# Side-chain swaps in a minibinder against a phosphatase-domain protein

The target is a tyrosine-specific protein phosphatase domain-containing protein.

Target sequence: MTSANFGRIVDGGPLFGACRPGHLGGDLGEWTEILETNGVSAVLCLLSEREASRWGMPASYDATFDTAHVPIRDRHLPDVDRLRNAVEFVEGTTADGGRVVLHCNAGLGRTGVVAAGWVARSWDCSPEAAIEAVEARPWPRAPREAIRDGNATKEELYELLERI

The starting binder is a helical design of 83 residues: FEELKRAIAEAMIASAGNPEERKKLKASLIELWRVVQILIVALFNAGMSPENKKLLDDARELAEEAIDQITELEEQEAAEANQ

Folding the sequences together gives this model.
């Protein structure tokens, strides 16, 4: 749990966030056990292509979990097609009663944006409401990280979340 | 920040010969990492100055680097134990 930055996105929901295996010093076995203990059957990897190659993911765990890879550049927003694809994977799995983990490197920024996209669609709510939900304790994610880092505007994030 | 950096460095040195103390230190660093991240999110709308943003970013990175160093030592010790 702690070594995976693992946590539910919204109360009672089937979607979780995590850091990548190893980011906080836990090995792949420990990371896998945390996910399995929480009934997770699917993983959506958001690592960029370079990061995926560097750390050997999602290949290192794709025999254990139903996996998809939607690469997003670190500290940046995805384009609308990538965000839509990511959210559709989550929706497909959760419609069958499955539980899904989203991860990037730290489980914060890119994970936060995809989580907000899923909340906006699932709750049919505004971008502001979706972001607030994803930033809520006990496991806040950081969907506004790209804005904080100067790589995107609020308007870009809100438009992105509205278009999917 | 410099005082936190020194405190972590001293704790790393003090625990270097003791695997149990290193495990405790790693757990504490993970908790520090979480607290810093909670603050980053909580303070976003409050208008974080560039100086405070850098401070929180640096603190998070410091925790990550220390966690990595401890993890590398644990892996080295495990490999030596299997010789």
């Amino acid at each position: 749990m702690t070594s995976a930055n693992f946590g539910r996105i919204v109360d009672g929901g089937p979607l979780f966030g995590a850091c990548r295996p190893g980011h906080l010093g836990g090995d792949l076995g420990e990371w896998t056990e945390i996910l399995e203990t929480n009934g997770v059957s699917a993983v959506l990897c958001l690592l960029s292509e370079r990061e995926a190659s560097r750390w050997g993911m999602p290949a290192s765990y794709d025999a254990t979990f139903d996996t998809a890879h939607v690469p997003i550049r670190d500290r940046h927003l995805p384009d609308v097609d990538r965000l839509r694809n990511a959210v559709e994977f989550v929706e497909g799995t959760t419609a069958d009663g499955g539980r899904v983990v989203l991860h990037c490197n730290a489980g914060l920024g890119r994970t936060g944006v995809v989580a907000a996209g899923w909340v906006a669609r699932s709750w049919d709510c505004s971008p502001e409401a979706a972001i607030e939900a994803v930033e809520a304790r006990p496991w806040p994610r950081a969907p506004r990280e790209a804005i904080r880092d100067g790589n995107a505007t609020k308007e870009e994030l809100y438009e992105l979340l509205e278009r999917i | 920040f410099e005082e936190l950096k020194r405190a972590i460095a001293e704790a790393m040195i003090a625990s270097a010969g003791n695997p149990e103390e290193r495990k405790k230190l790693k757990a504490s660093l993970i908790e520090l990492w979480r607290v810093v991240q909670i603050l980053i999110v909580a303070l976003f709308n409050a208008g974080m100055s560039p100086e405070n943003k850098k401070l929180l970013d640096d603190a998070r990175e410091l925790a990550e680097e220390a966690i990595d160093q401890i993890t590398e030592l644990e892996e080295q010790e495990a490999a030596e134990a299997n010789q």

The site is mostly loops, including target residues H23 to G25, L108 and R137 to R144, with helices contributing E135, I147, R148 and D149. The binder faces it with helices 2, 3 and 4. Each candidate carries one swap in the binder and is compared with the current lead, the best design up to that point. All structures and effects on binding are computational predictions, not measurements.

## 1. I67L

Binder I67, on helix 4, rests against target L24. With leucine in its place, the calculation is essentially indifferent, and the starting design remains the current lead. L67 keeps the L24 contact, while a hydrogen bond to the backbone of target G25 passes from binder K26 to T71. Either aliphatic shape appears to suit this nonpolar spot.

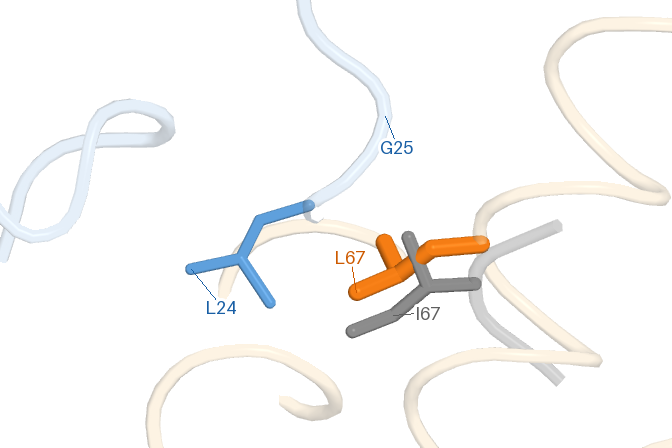
I67L is shown beside target L24 and G25, with the old side chain in gray, the new one in orange and target residues in blue. Only one of the repeated predictions is pictured each time, with dashes for its possible hydrogen bonds; the description keeps to bonds found in a majority of the models.

## 2. R60L

Binder R60, on helix 4, lies near the like charge of target R148. The swap to leucine is disfavored by the calculation. L60 finds no lasting partner, and the salt bridge from binder D57 to R148 disappears. The arginine may help position D57, which could outweigh any repulsion.

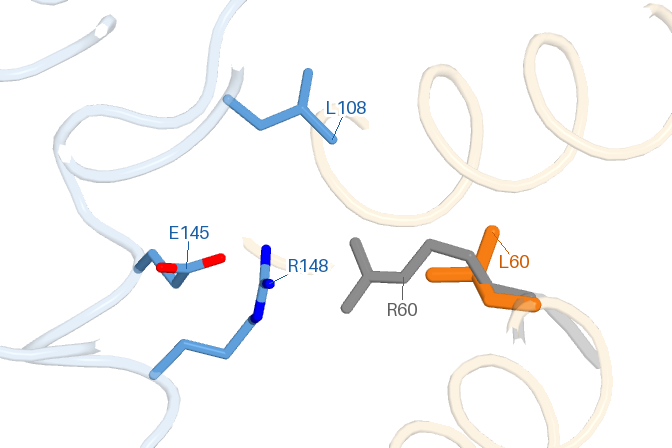
R60L is shown with target L108, E145 and R148.

## 3. W33Y

On helix 2, binder W33 lies against target N5, L24 and L108. Tyrosine here underperforms badly in silico, and the binder cannot be placed reliably. The smaller, more polar ring probably fails to span the two leucines as the indole does.

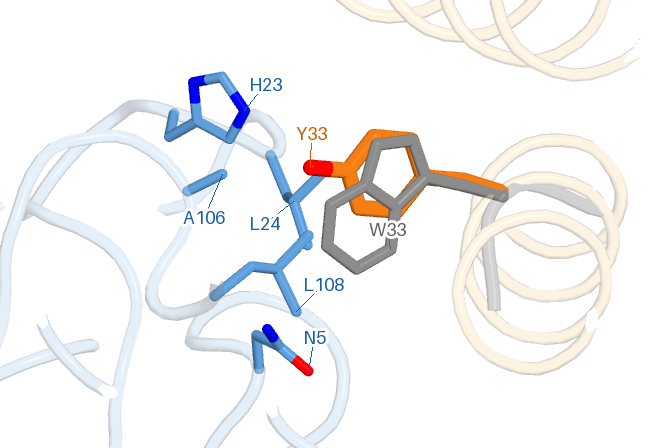
W33Y is laid onto the earlier design's pose, with target N5, H23, L24, A106 and L108.

## 4. F44W

Binder F44, on helix 3, nestles among target R144, I147 and R148. Tryptophan is computed to be strongly unfavorable, with no trustworthy binding arrangement. The space between the isoleucine and the arginine side chains may fit a phenyl ring but nothing larger.

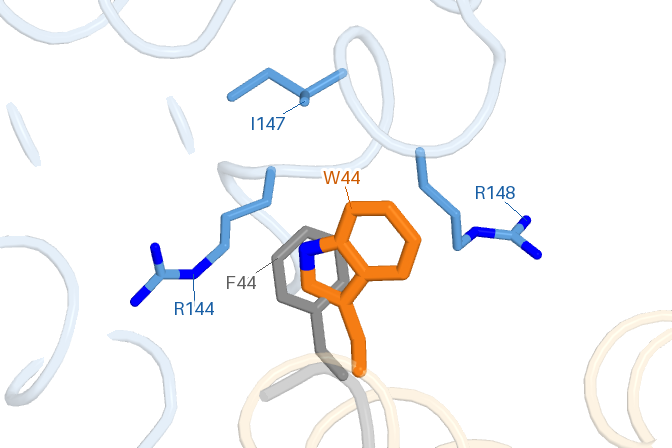
F44W is shown with target R144, I147 and R148.

## 5. I38H

Binder I38, on helix 2, contacts target P140. The calculation heavily disfavors histidine and leaves the binder's placement uncertain. A proline ring offers a nonpolar surface, which plausibly suits isoleucine better than an imidazole that needs hydrogen-bond partners.

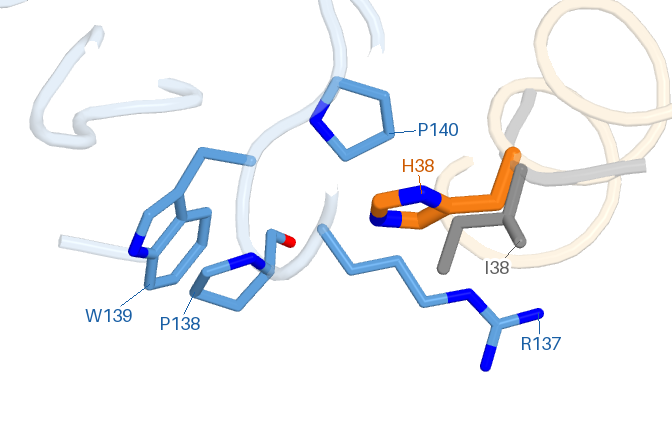
I38H is laid onto the earlier design's pose, with target R137, P138, W139 and P140.

## 6. E64R

Binder E64, on helix 4, leans against target H23 and hydrogen-bonds to it. Reversing its charge with arginine is computed to be unfavorable. The binder adopts a different pose, in which R64 forms a salt bridge with target E145, touches A106 and approaches the like charge of R75. The new salt bridge apparently does not repay the loss of the original arrangement.

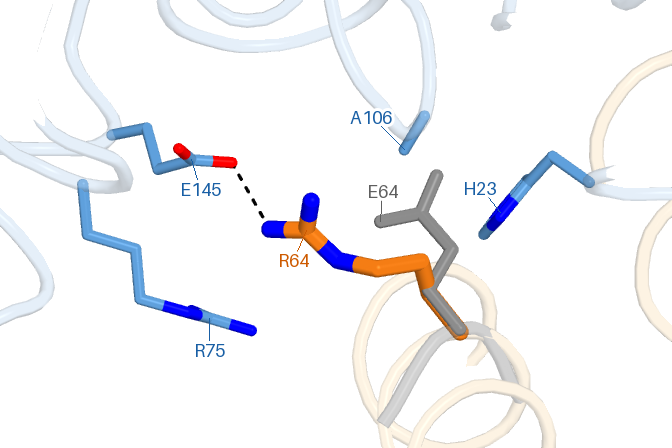
E64R is shown with the old binder laid onto the new pose, near target H23, R75, A106 and E145.

## 7. D57Y

Binder D57, on helix 4, forms a salt bridge with target R148. The tyrosine candidate underperforms by a wide margin in silico and yields no dependable complex. The likely cost is twofold: the arginine loses its countercharge, and a bulky ring arrives beside it.

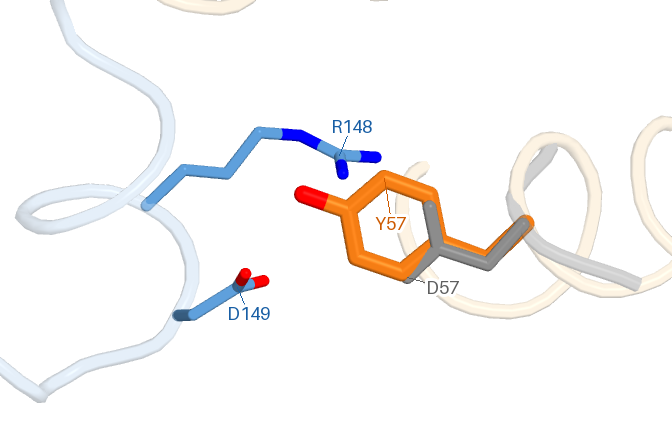
D57Y is laid onto the earlier design's pose, with target R148 and D149.

## 8. I30M

On helix 2, binder I30 touches target T2 and L24. Methionine is strongly disfavored by the calculation, which cannot settle on a pose. Both residues are hydrophobic, so the loss of a compact, branched shape may matter, but the contacts do not explain so large an effect.

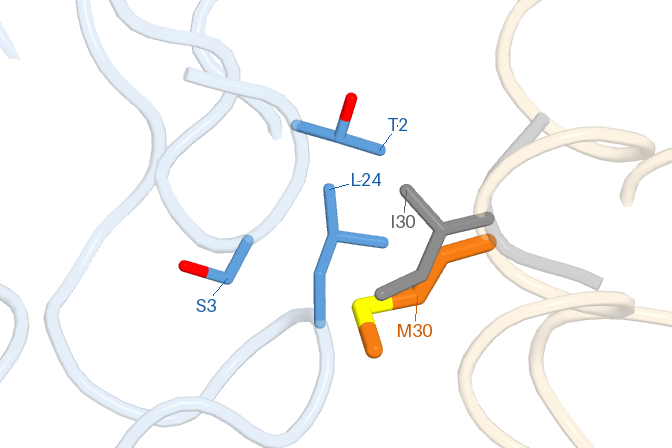
I30M is shown with target T2, S3 and L24.

## 9. D68F

Binder D68, on helix 4, only grazes target H23. Phenylalanine at this position underperforms in silico. F68 makes no persistent contact with the target, so the swap probably trades a well-solvated charge for exposed hydrophobic surface.

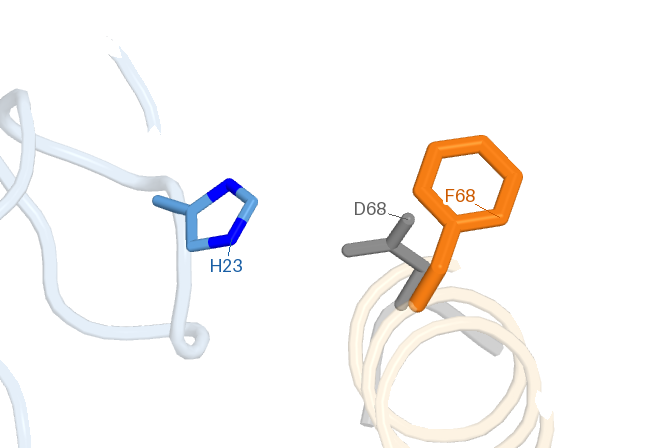
D68F is shown with target H23.

## 10. K53A

Binder K53, on helix 4, forms a salt bridge with target D149 and lies along R148 despite their like charges. Shortening it to alanine is computed to be unfavorable. A53 still touches R148, but the salt bridge is gone, as is the hydrogen bond from binder R34 to the backbone of target P138. New links from binder N45 to target E135 and from binder D57 to target R75 do not appear to compensate.

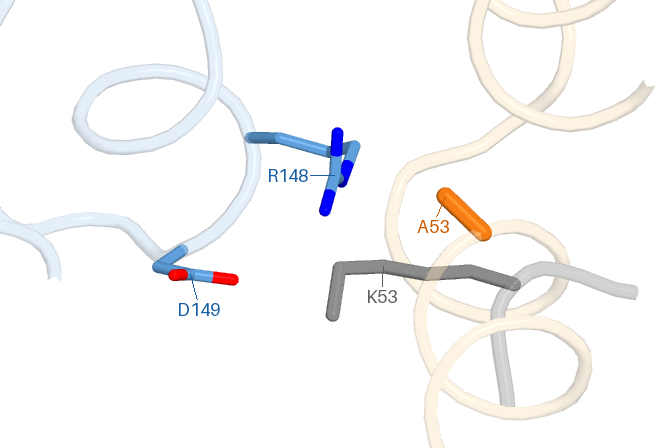
K53A is shown with target R148 and D149.

## 11. Q37V

Binder Q37, on helix 2, sits against target L108. Valine is favored by the calculation, and this candidate becomes the current lead. V37 retains the L108 contact, and binder V41, one turn along, now also reaches target A142. A small nonpolar side chain probably matches the leucine better than an amide does, and may let the helix sit closer.

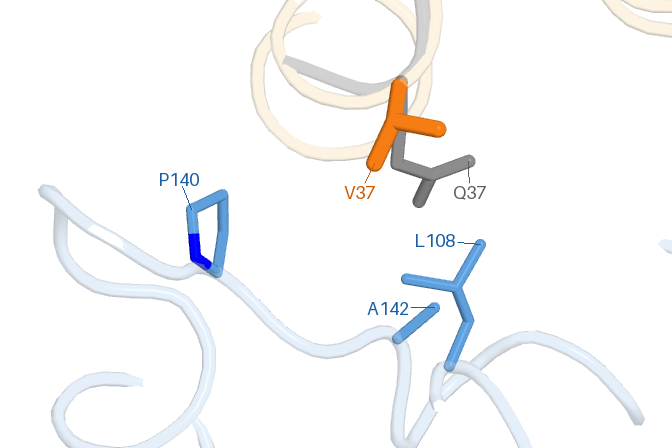
Q37V is shown with target L108, P140 and A142.

## 12. F44Y

In the current lead, which now carries Q37V, binder F44 still contacts target R144, I147 and R148. Adding a hydroxyl to make tyrosine is computed to be highly unfavorable. The pose shifts, and Y44 keeps the arginines but loses I147. Together with the tryptophan result, this suggests a site with little tolerance for added size or polarity.

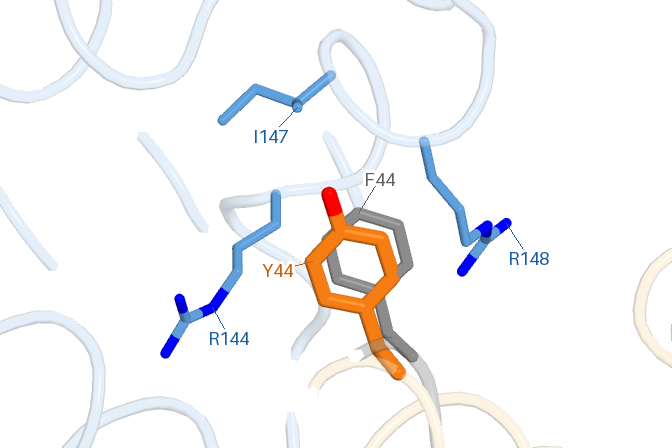
F44Y is shown with target R144, I147 and R148.

## 13. D57Y

The swap of binder D57 to tyrosine recurs, now alongside V37, with the aspartate still paired to target R148. The calculation again disfavors it strongly, and no reliable pose emerges. The same result in both backgrounds supports a need for the salt bridge, although lost charge and added bulk cannot be separated.

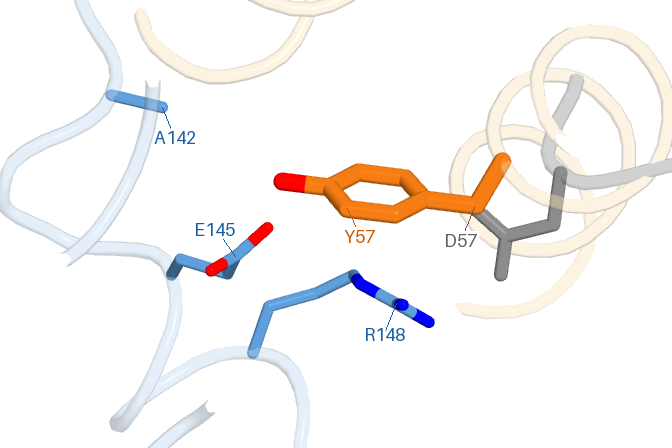
D57Y is shown with target A142, E145 and R148.

## 14. V41H

Binder V41, on helix 2, fits against target E135, P140 and A142. Histidine underperforms severely in silico, leaving the binding mode unresolved. Although an imidazole could in principle pair with the glutamate, it is probably too large for this close approach to the proline and alanine.

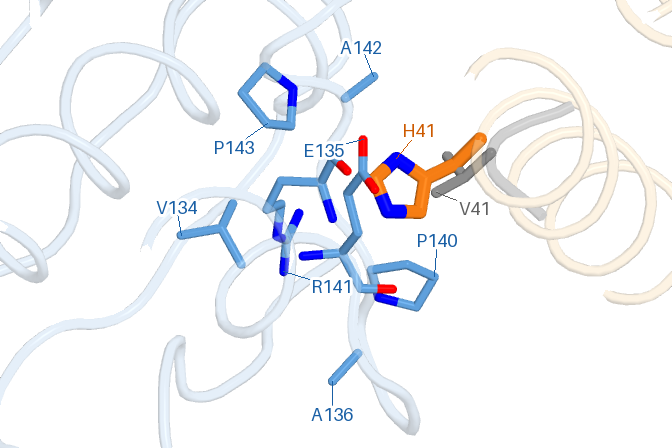
V41H is laid onto the earlier design's pose, with target V134 to A136 and P140 to P143.

## 15. R34W

Binder R34, on helix 2, hydrogen-bonds to the backbone of target P138 and lies against W139. Tryptophan is computed to be very unfavorable, and the candidate has no convincing placement. A rigid indole likely cannot reproduce the flexible reach that lets arginine both cover W139 and donate to the backbone carbonyl.

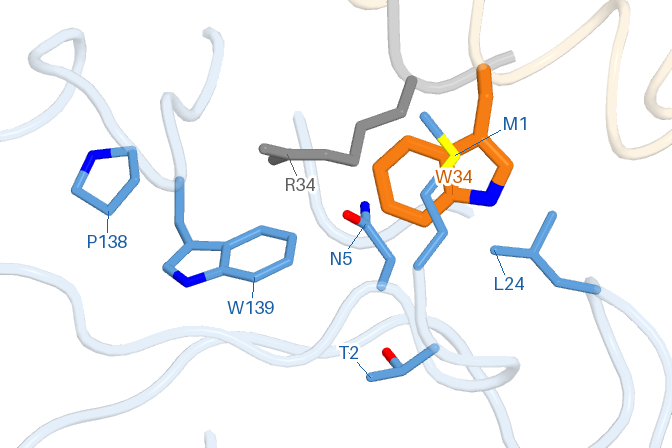
R34W is shown with target M1, T2, N5, L24, P138 and W139.

## 16. N45D

Binder N45, on helix 3, hydrogen-bonds to target R144 in the starting design but only brushes it in the current lead. The aspartate candidate outperforms in silico and takes over as the current lead. D45 itself has no stable target contact. Elsewhere, binder M48 gains a contact with target R148, and binder E64 loses its hydrogen bond to target H23. A negative charge near this arginine-rich surface may help at a distance, but the contacts do not establish the cause.

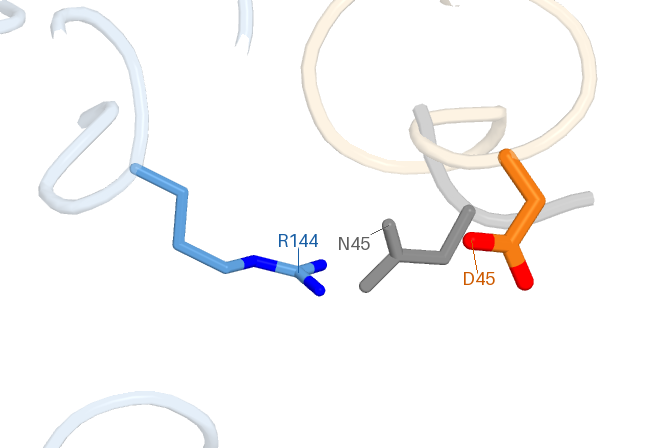
N45D is shown with target R144.

## 17. R34P

With V37 and D45 in place, binder R34 still engages the target's P138 backbone and W139 side chain. Proline is sharply disfavored by the calculation, and the complex cannot be modelled with confidence. Like tryptophan, it probably forfeits the hydrogen bond to P138, and it may also distort helix 2.

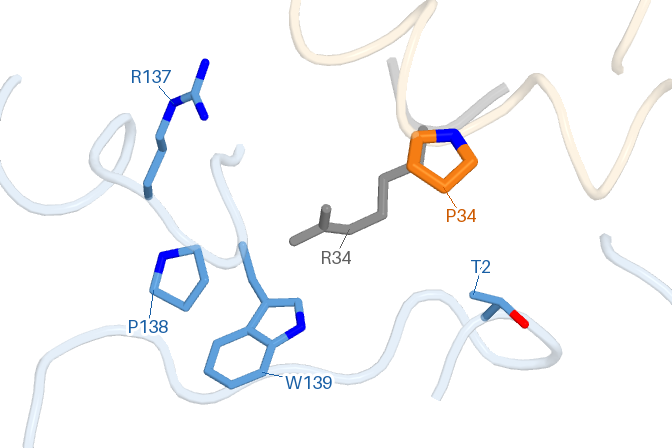
R34P is shown with target T2, R137, P138 and W139.

## The resulting design

The best design is candidate 16, which carries Q37V and N45D: FEELKRAIAEAMIASAGNPEERKKLKASLIELWRVVVILIVALFDAGMSPENKKLLDDARELAEEAIDQITELEEQEAAEANQ

It is computed to be far more favorable than the starting design, and its interface is predicted with confidence.

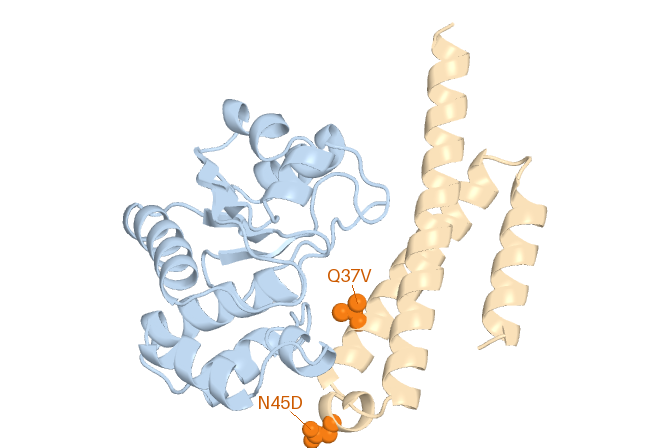
The whole final complex is shown with the target in pale blue, the binder in pale orange and the side chains that differ from the start as orange spheres.

## What the predictions favor at this site

The predictions favor a closely fitted, mostly nonpolar face on binder helix 2. W33 spans target L24 and L108, V37 meets L108, and I38 and V41 supply branched aliphatic side chains around target P140. Binder R34 adds a long hydrogen-bond donor for the backbone of target P138. Isoleucine is preferred to methionine at binder position 30, although it makes no steady contact in the final model, while position 67 accepts isoleucine or leucine against target L24.

Target R148 is the other focus. The calculations favor phenylalanine at binder position 44 against R144, I147 and R148, aspartate at 57 to pair with R148, and lysine at 53 to pair with neighboring target D149. Binder I40 and M48 also contact R148, but are not varied here. Around the edge, the preferred binder residues are aspartate at 45 and 68, arginine at 60, and glutamate at 64 beside target H23.

The changes to avoid, on these predictions, are larger or more polar rings at binder position 44, tyrosine at 33 or 57, histidine at 38 or 41, and tryptophan or proline at 34. Replacing charged residues on helix 4 with nonpolar ones is also disfavored wherever it is tried, even where the original residue sits near a like charge, as is reversing the charge at 64.